Shaping a nanobody against a bacterial glycosyl transferase

The target was a group 2 family glycosyl transferase from Bacillaceae, and the sequence used may represent one domain of the protein. The binding site lay along a pair of β-strands and took in the neighbouring helices and loops.

Target sequence: MKTRIERTEEVVDQLPLVSVLIPTYNRPRFFEEALCSVLEQTYPNIEIIVGDDSTNDETEKVLQKYLCDHSNIIYIKNSSTLGQFENALMLFHEANGEYINFFNG

Starting nanobody sequence: QVQLQESGGGLVQPGGSLRLSCAASGRNVNLGVMGWFRQAPGKGREFVASIRKIGDYIDYTDSVKGRFTISRDNAKNTMYLQMNNLKPEDTATYYCARSNIVRLPGTPPDYDHWGQGTQVTVSS

Here is the predicted structure of the unmutated complex.
Amino acid sequence: MKTRIERTEEVVDQLPLVSVLIPTYNRPRFFEEALCSVLEQTYPNIEIIVGDDSTNDETEKVLQKYLCDHSNIIYIKNSSTLGQFENALMLFHEANGEYINFFNG
Amino acid sequence: QVQLQESGGGLVQPGGSLRLSCAASGRNVNLGVMGWFRQAPGKGREFVASIRKIGDYIDYTDSVKGRFTISRDNAKNTMYLQMNNLKPEDTATYYCARSNIVRLPGTPPDYDHWGQGTQVTVSS
């Protein structure tokens, strides 16, 4: 799905949506580095989907600092650890982009 | 940032129907979980229904099951609430809300953006 705003809608609608998928497990500091590198990207039509397999809420605490300013981030917390393969599969199924890019966090 | 706008409220007779819409606008908006809430005069805000981005997880409060249907059109960034067989008890201001924090399975989201509300009045 494409997001529209008045002044830049035409440019964003003409570019393919990229889904950036960030699986993470008990590495909040590495997760933040990965997220920041994605947020520095200049490609405008990006959705960011985080799949958090962590056993605590430390990654969620880190992410909260970014949610106010970045409306294209979705955070999914798995209630029990799915494992690397199943977490990645879940993220792939949640993605709506024409292109998929995995960024390990 | 994300702006949510409800529409479709109005005055109806008991047994009637209304369809509420919630349109989201803003640059690069992603809508993880969307929900409908309502607030009757003198009461707290009450959960009505929620729907996930893909639409494969839907929840309703018990009093509206079988009468209300939530749906969403991700291409239009719009959520809907079809309200059938309306009762005077459904009279309230209806609010839409969004959360981009999804907890699987089943934990209620922390809604971070809210619309201004639309009035639904069911009177004989």
């Amino acid at each position: 799905m494409k997001t529209r705003i008045e002044r830049t809608e035409e440019v964003v609608d003409q570019l393919p949506l990229v889904s950036v998928l960030i699986p993470t497990y008990n590495r909040p500091r590495f997760f933040e580095e990965a997220l920041c590198s994605v947020l520095e990207q200049t490609y405008p039509n990006i959705e960011i989907i985080v799949g958090d397999d962590s056993t605590n809420d430390e990654t969620e605490k880190v992410l909260q600092k970014y949610l106010c300013d970045h409306s294209n981030i979705i955070y999914i917390k798995n209630s029990s650890t799915l494992g690397q393969f199943e977490n990645a599969l879940m993220l792939f199924h949640e993605a709506n982009g024409e292109y998929i890019n995995f960024f390990n966090g | 940032q994300v702006q949510l706008q409800e529409s479709g409220g109005g005055l109806v007779q008991p047994g009637g129907s209304l369809r509420l819409s919630c349109a989201a606008s803003g640059r690069n908006v992603n809508l993880g979980v969307m929900g409908w809430f309502r607030q009757a005069p003198g009461k707290g805000r009450e959960f009505v229904a929620s729907i996930r981005k893909i639409g494969d997880y839907i929840d309703y409060t018990d009093s509206v099951k079988g009468r209300f249907t939530i749906s969403r059109d991700n291409a239009k960034n719009t959520m809907y609430l079809q309200m059938n067989n309306l009762k005077p008890e459904d009279t309230a201001t209806y609010y839409c809300a969004r959360s981009n924090i999804v907890r699987l399975p089943g934990t209620p989201p922390d809604y971070d953006h809210w619309g201004q509300g639309t009035q639904v009045t069911v009177s004989s």

Residues are numbered sequentially along each chain, without an antibody numbering scheme. All structures and binding outcomes described here were computed, and none was measured.

In the starting model, the nanobody's CDR3 ran alongside the target strand from I73 to K77, pairing with it through backbone hydrogen bonds. CDR1 lay near target P44 and N72, while CDR2 reached E47 and E94. Each mutant was made from the best design so far and compared with it, and its mutations were kept only if it did better.

The first mutant changed R to D at position 52, in CDR2, and predicted binding was reduced. The arginine had formed a salt bridge with target E94, whereas the mutant could not be placed on the target with confidence. Aspartate probably replaced an attraction with repulsion between like charges.

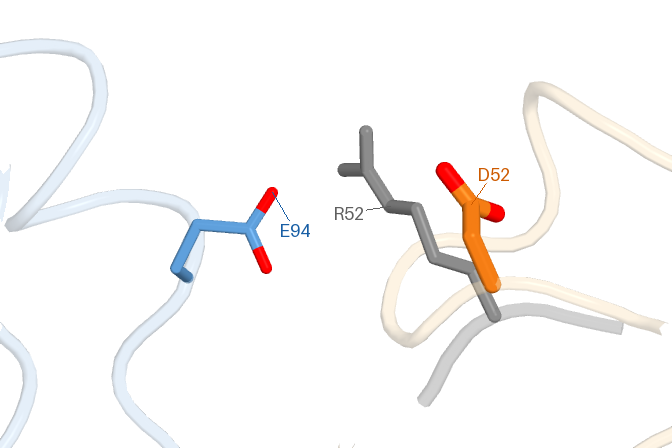
R to D at position 52 beside target E94, with the old side chain in gray, the new one in orange and the target in blue. Dashes in these pictures mark polar contacts in a single prediction; the discussion ignores those that don't recur across predictions.

Changing N to R at position 100, in CDR3, was expected to enhance affinity. Asparagine had hydrogen-bonded to the backbone of target S71 and I73. Arginine reached the backbone of L67 and H70 instead and kept the main-chain pairing with Y75. Its length and hydrogen-bond donors plausibly suited the carbonyl oxygens at the end of this helix. The mutation was kept.

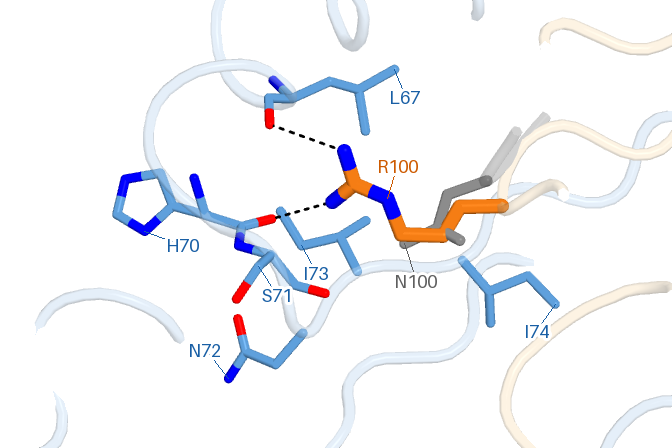
N to R at position 100, with target L67, H70, S71 and I73.

The next mutant combined M to L at position 34 with L to D at position 104, and predicted binding was essentially unchanged. Neither residue at position 34, in CDR1, made steady contact. In CDR3, L104 had packed on target I76 and made backbone hydrogen bonds to K77 and S79, while aspartate only rested against S79. Binder I54 regained a contact with target E94, perhaps offsetting the loss. Neither mutation was retained.

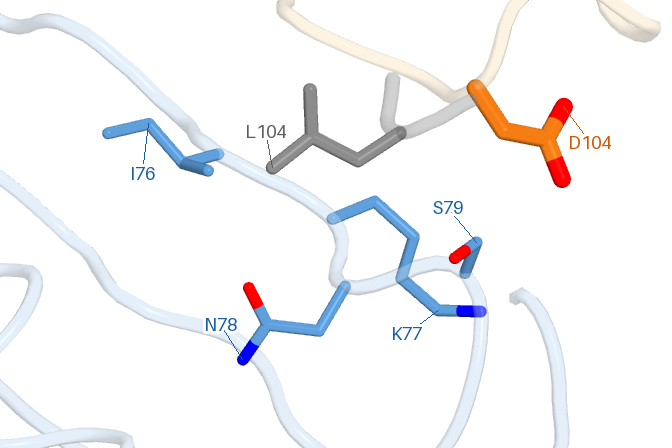
L to D at position 104, with target I76, K77 and S79.

With L to F at position 31 and I to P at position 101, predicted binding was much weaker. L31 in CDR1 had packed against target E47 and N72, and I101 in CDR3 against L67, but the mutant had no reliable docked structure. Phenylalanine may have crowded its site, or proline may have distorted the paired strand; the two effects could not be separated.

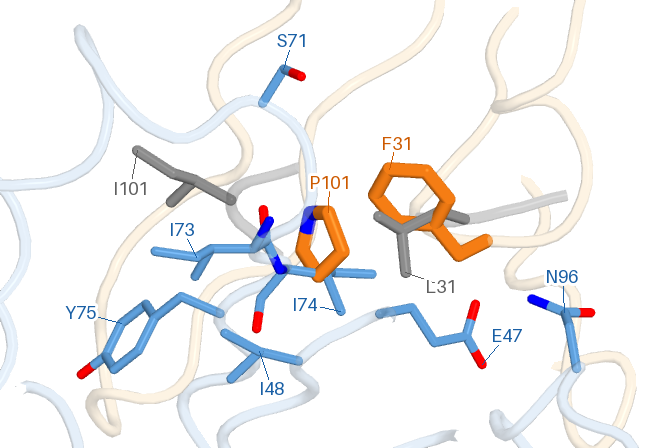
L to F at position 31 and I to P at position 101, laid onto the earlier design's pose near target E47, I73 and Y75.

Pairing I to N at position 101 with L to Q at position 104 was expected to give a far weaker binder. Both mutations put polar amides in place of hydrophobic side chains, which had lain against target L67 and I76, respectively. The model no longer settled on a binding mode, possibly because that packing was lost, though neither mutation could be singled out.

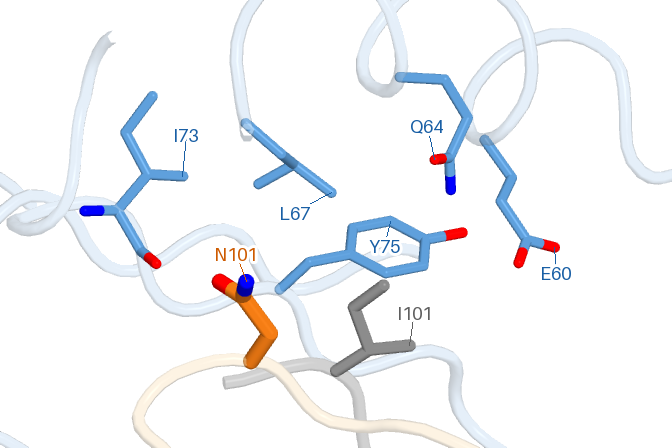
I to N at position 101, with target Q64, L67 and Y75.

Another mutant joined L to D at position 104 with P to G at position 109, both in CDR3, and predicted binding was improved. Aspartate again gave up the leucine's contacts, now only grazing target S79, and binder I54 again packed on target E94. Position 109 made no steady contact before or after. Glycine may have let the loop relax, but it was not tested alone, and the contacts did not explain the gain. Both mutations were carried forward.

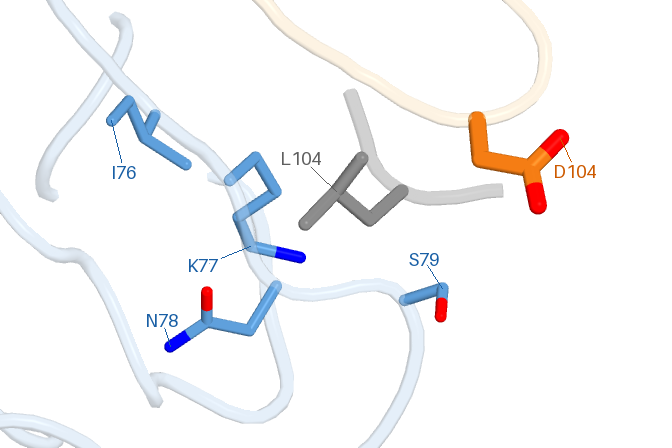
L to D at position 104, shown with target I76, K77, N78 and S79.

The mutation N to Y at position 28, in CDR1, was expected to make a stronger binder. Asparagine had packed only on target N72. The larger tyrosine also covered E47 and hydrogen-bonded to the backbone of I46, while binder R27 gained a hydrogen bond to the backbone of target P44. This broader attachment probably helped, and the mutant became the best design so far.

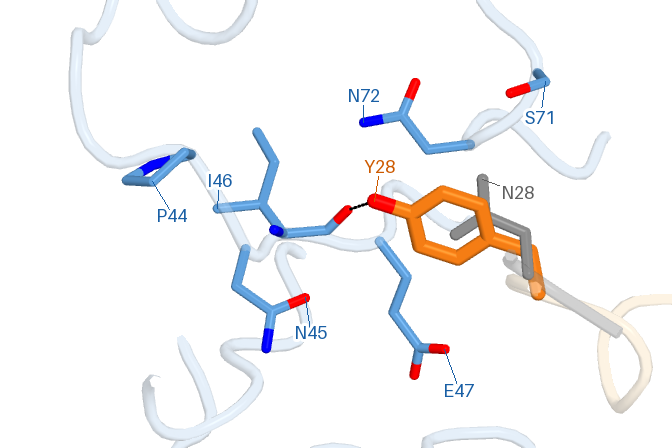
N to Y at position 28, with target I46, E47 and N72.

Changing S to A at position 99, in CDR3, reduced predicted binding. Neither side chain touched the target steadily, so the contacts offered no explanation. The serine hydroxyl may have supported the shape of the loop.

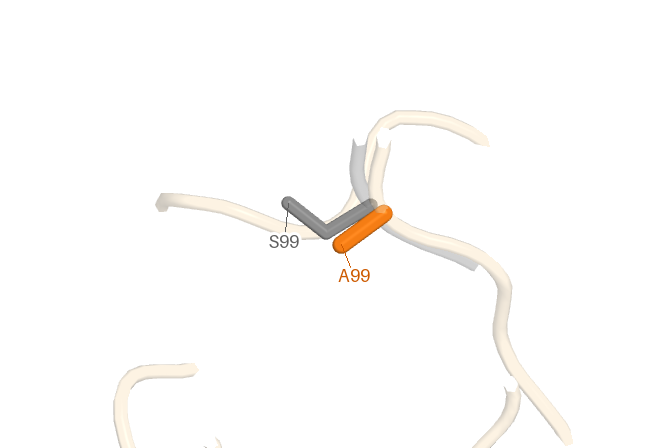
S to A at position 99, with no target residue close enough to be drawn.

When I to R at position 101 was tried alone, predicted binding was greatly reduced. Isoleucine had packed against target L67, and with arginine no dependable complex emerged. Together with the proline and asparagine mutants, this suggested a need for a hydrophobic, strand-favoring residue here.

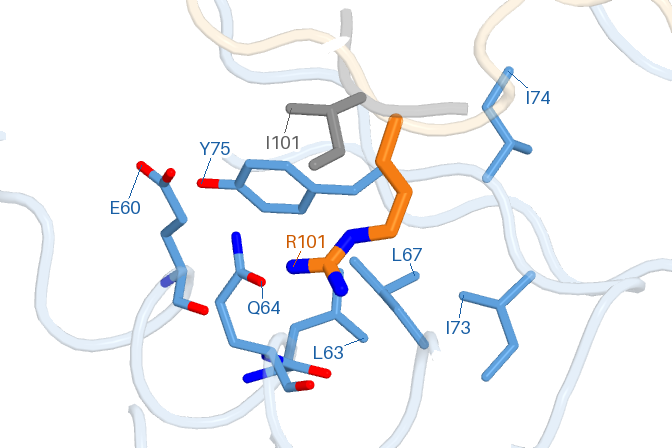
I to R at position 101, laid onto the earlier design's pose near target Q64, L67 and Y75.

A mutant carrying Y to N at position 28 and L to P at position 31 was expected to be a weaker binder. Asparagine kept none of the tyrosine's contacts. L31 had packed on target E47, I49, N72 and I74, whereas proline merely brushed I74. Binder R27 also lost its hold on target V12, D13 and P44, so the two mutations together seemed to loosen much of CDR1.

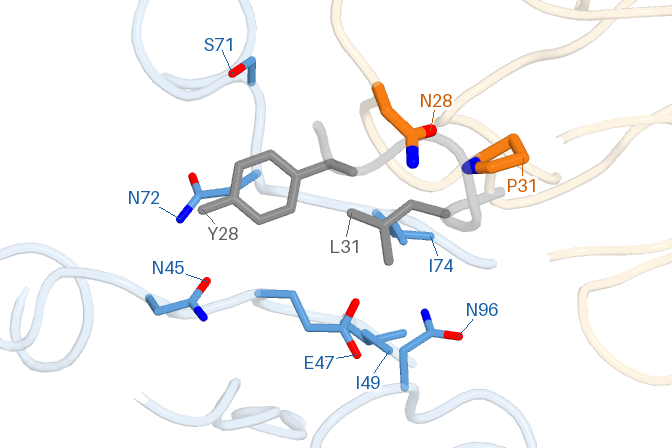
Y to N at position 28 and L to P at position 31, with target E47, I49, N72 and I74.

Predicted binding was weaker for R to L at position 27 combined with K to Y at position 53. R27 in CDR1 had made a salt bridge with target D13 and hydrogen bonds to P44 and N45, which leucine could not supply. K53 in CDR2 had hydrogen-bonded to target A95 and N96, while tyrosine only packed on N96. Either loss could have been responsible.

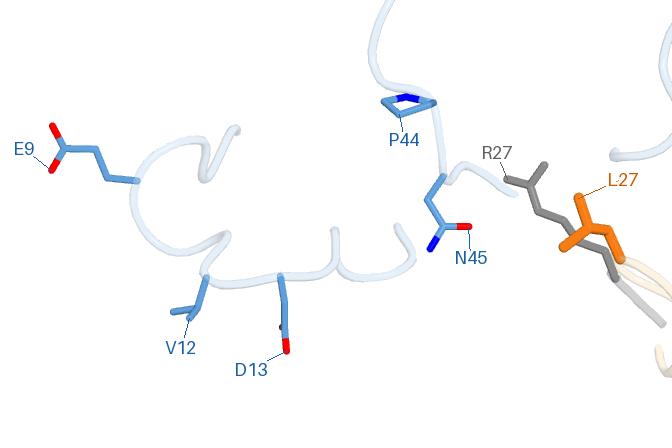
R to L at position 27, with target V12, D13, P44 and N45.

The mutation I to S at position 54, in CDR2, left predicted binding about the same. Isoleucine had packed on target H93 and E94; serine still touched H93 and hydrogen-bonded to E94. Binder R27 and K53 gave up hydrogen bonds to target P44 and N96, and the gains and losses apparently balanced. Isoleucine stayed.

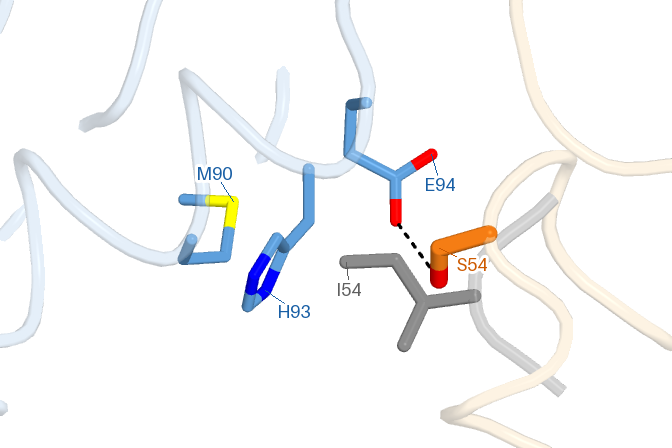
I to S at position 54, with target M90, H93 and E94.

With V to A at position 33, in CDR1, predicted binding was effectively unchanged. Neither residue had a lasting contact with the target, which probably made the smaller side chain easy to tolerate. The mutation was not kept.

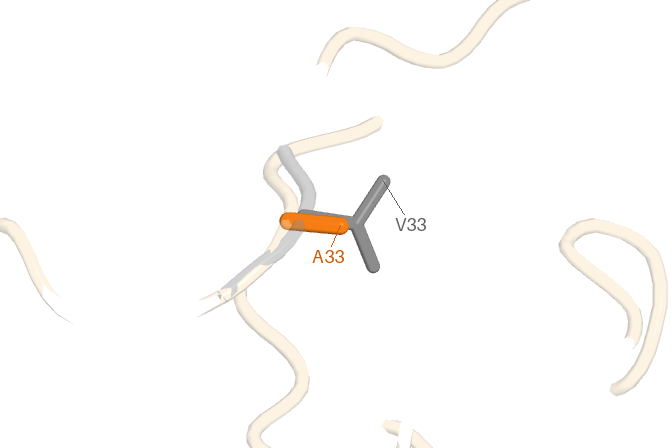
V to A at position 33, which had no target residue near enough to draw.

Changing Y to R at position 28 was expected to reduce affinity. Arginine lost the tyrosine's contacts with target I46, E47 and N72 and only skimmed V12, P44 and N45. Binder N30 gained a hydrogen bond to target E47, but binder L31 stopped packing on E47 and N72. The rearranged loop evidently did not make up for what it had lost.

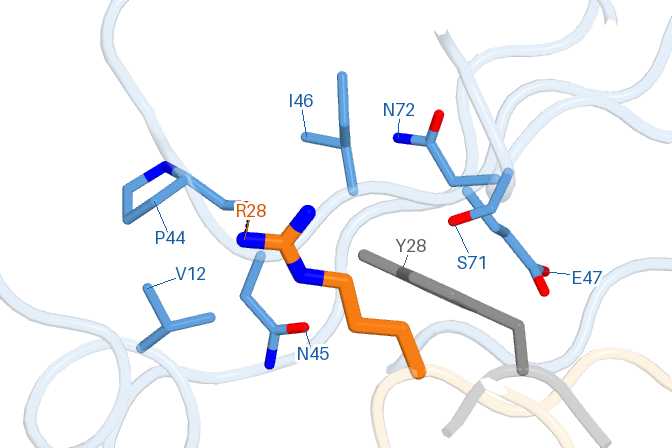
Y to R at position 28, with target V12, P44, N45 and E47.

For N to T at position 30 together with R to P at position 103, predicted binding was far weaker. N30 in CDR1 had only lightly touched target N96, whereas R103 in CDR3 had formed a salt bridge with E60. The mutant's placement was uncertain. Proline removed the charge and could have bent the strand, but threonine may also have contributed.

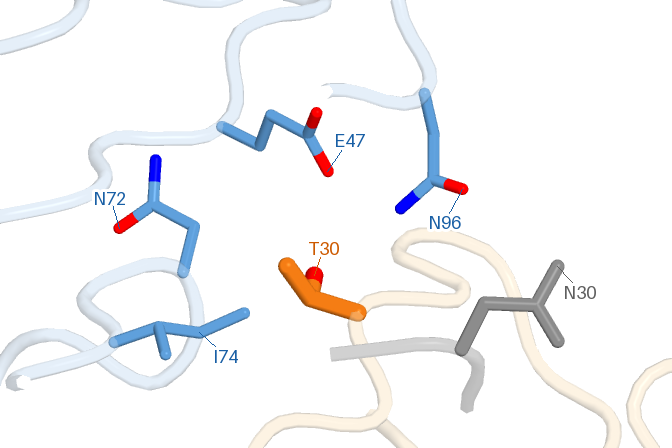
N to T at position 30, with target E47, N72, I74 and N96.

The next mutant changed Y to I at position 28 and D to S at position 56, and predicted binding was stronger. Isoleucine retained none of the tyrosine's contacts, and position 56, in CDR2, had none either way. Instead, CDR1 was held differently: binder V29 packed on target L17 and made a backbone hydrogen bond to N96, and binder N30 hydrogen-bonded to target E47. Position 28 may therefore have mattered partly through the way it arranged the loop. Removing a negative charge may also have suited this acidic site. Neither mutation was isolated, and both were kept.

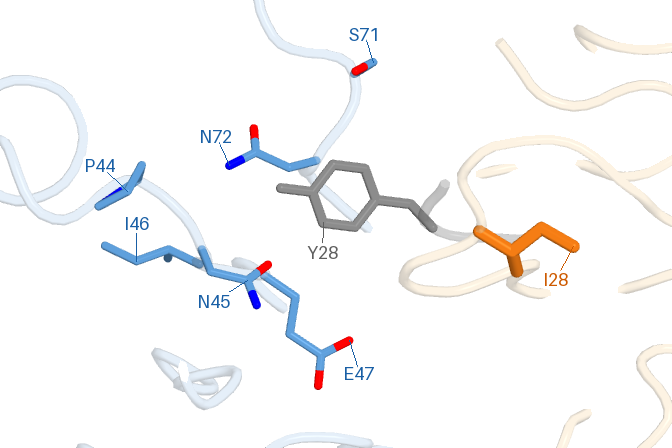
Y to I at position 28, with target P44, I46, E47 and N72.

Combining R to P at position 27 with R to Y at position 100 was expected to reduce affinity sharply. Proline lost the arginine's links to target D13 and N45. Tyrosine kept the backbone pairing with Y75 and packing on I74, but not the hydrogen bonds to L67 and H70. Polar anchors were thus lost in two loops, and their separate costs were unknown.

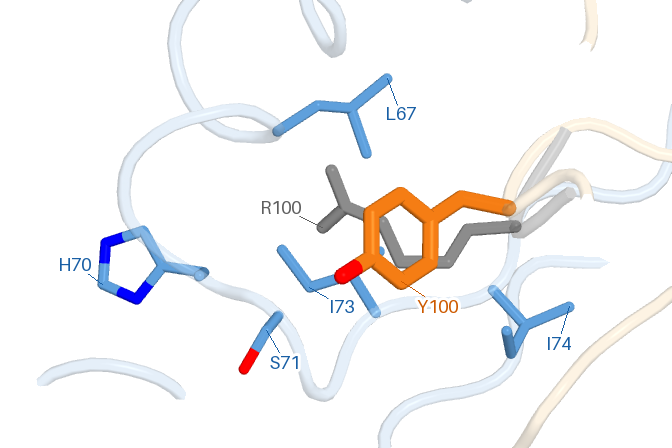
R to Y at position 100, with target L67, H70, S71 and I74.

A mutant with R to N at position 100 and R to Y at position 103 was expected to be a much weaker binder. Asparagine hydrogen-bonded to the backbone of target I73 in place of L67 and H70. Tyrosine packed on K77 and gave up the salt bridge with E60. The earlier advantage of arginine over asparagine implicated position 100, and the lost salt bridge may have added to the cost.

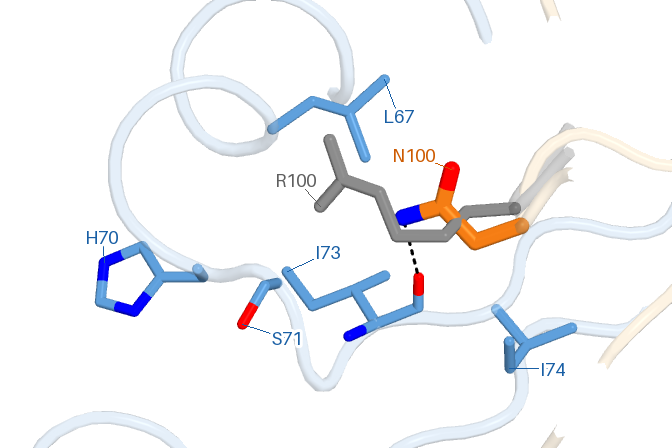
R to N at position 100, with target L67, H70, I73 and I74.

When N to T at position 30 was made alone, predicted binding was greatly reduced. In the best design so far, N30 hydrogen-bonded to target E47 and the backbone of E94 while packing on I74. Threonine only packed on N72. Its shorter, branched side chain probably could not span those partners as the amide did.

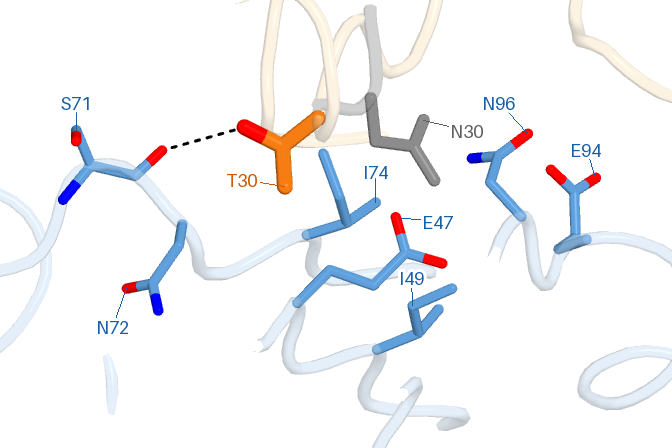
N to T at position 30, with target E47, N72, I74 and E94.

The best design overall carried N to I at position 28, D to S at position 56, N to R at position 100, L to D at position 104 and P to G at position 109. It was expected to be a far stronger binder than the starting nanobody, and its interface was modelled with confidence.

Final nanobody sequence: QVQLQESGGGLVQPGGSLRLSCAASGRIVNLGVMGWFRQAPGKGREFVASIRKIGSYIDYTDSVKGRFTISRDNAKNTMYLQMNNLKPEDTATYYCARSRIVRDPGTPGDYDHWGQGTQVTVSS

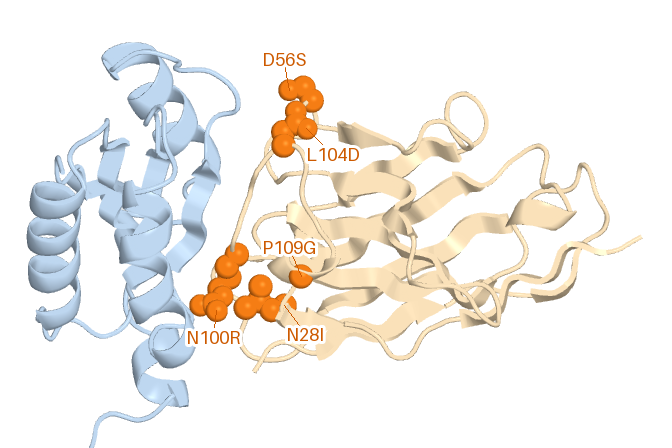
The final complex, with the target in pale blue, the nanobody in pale orange and the side chains that differ from the start as orange spheres.

For this target, the predictions favored a CDR3 that paired with the backbone of target Y75 and K77. Along it, they favored arginine at binder position 100 to reach the backbone of target L67 and H70, isoleucine at 101 against L67, and V102 resting on I76. In the other loops, they favored the amide of binder N30 between target E47 and E94, and a positive charge at position 52 facing E94. Binder R27 with target D13, K53 with A95 and N96, and R103 with E60 also appeared worth keeping, although these were changed only alongside other mutations. Binder V29 added hydrophobic packing on target L17.

Positions 33 and 54 tolerated smaller residues, and position 28 did not need direct contact. The predictions argued against an acid at 52, threonine at 30, arginine at 28, alanine at 99 and polar or charged residues at 101. Every mutant that introduced proline into a contacting loop also had weaker predicted binding, though each carried a second mutation.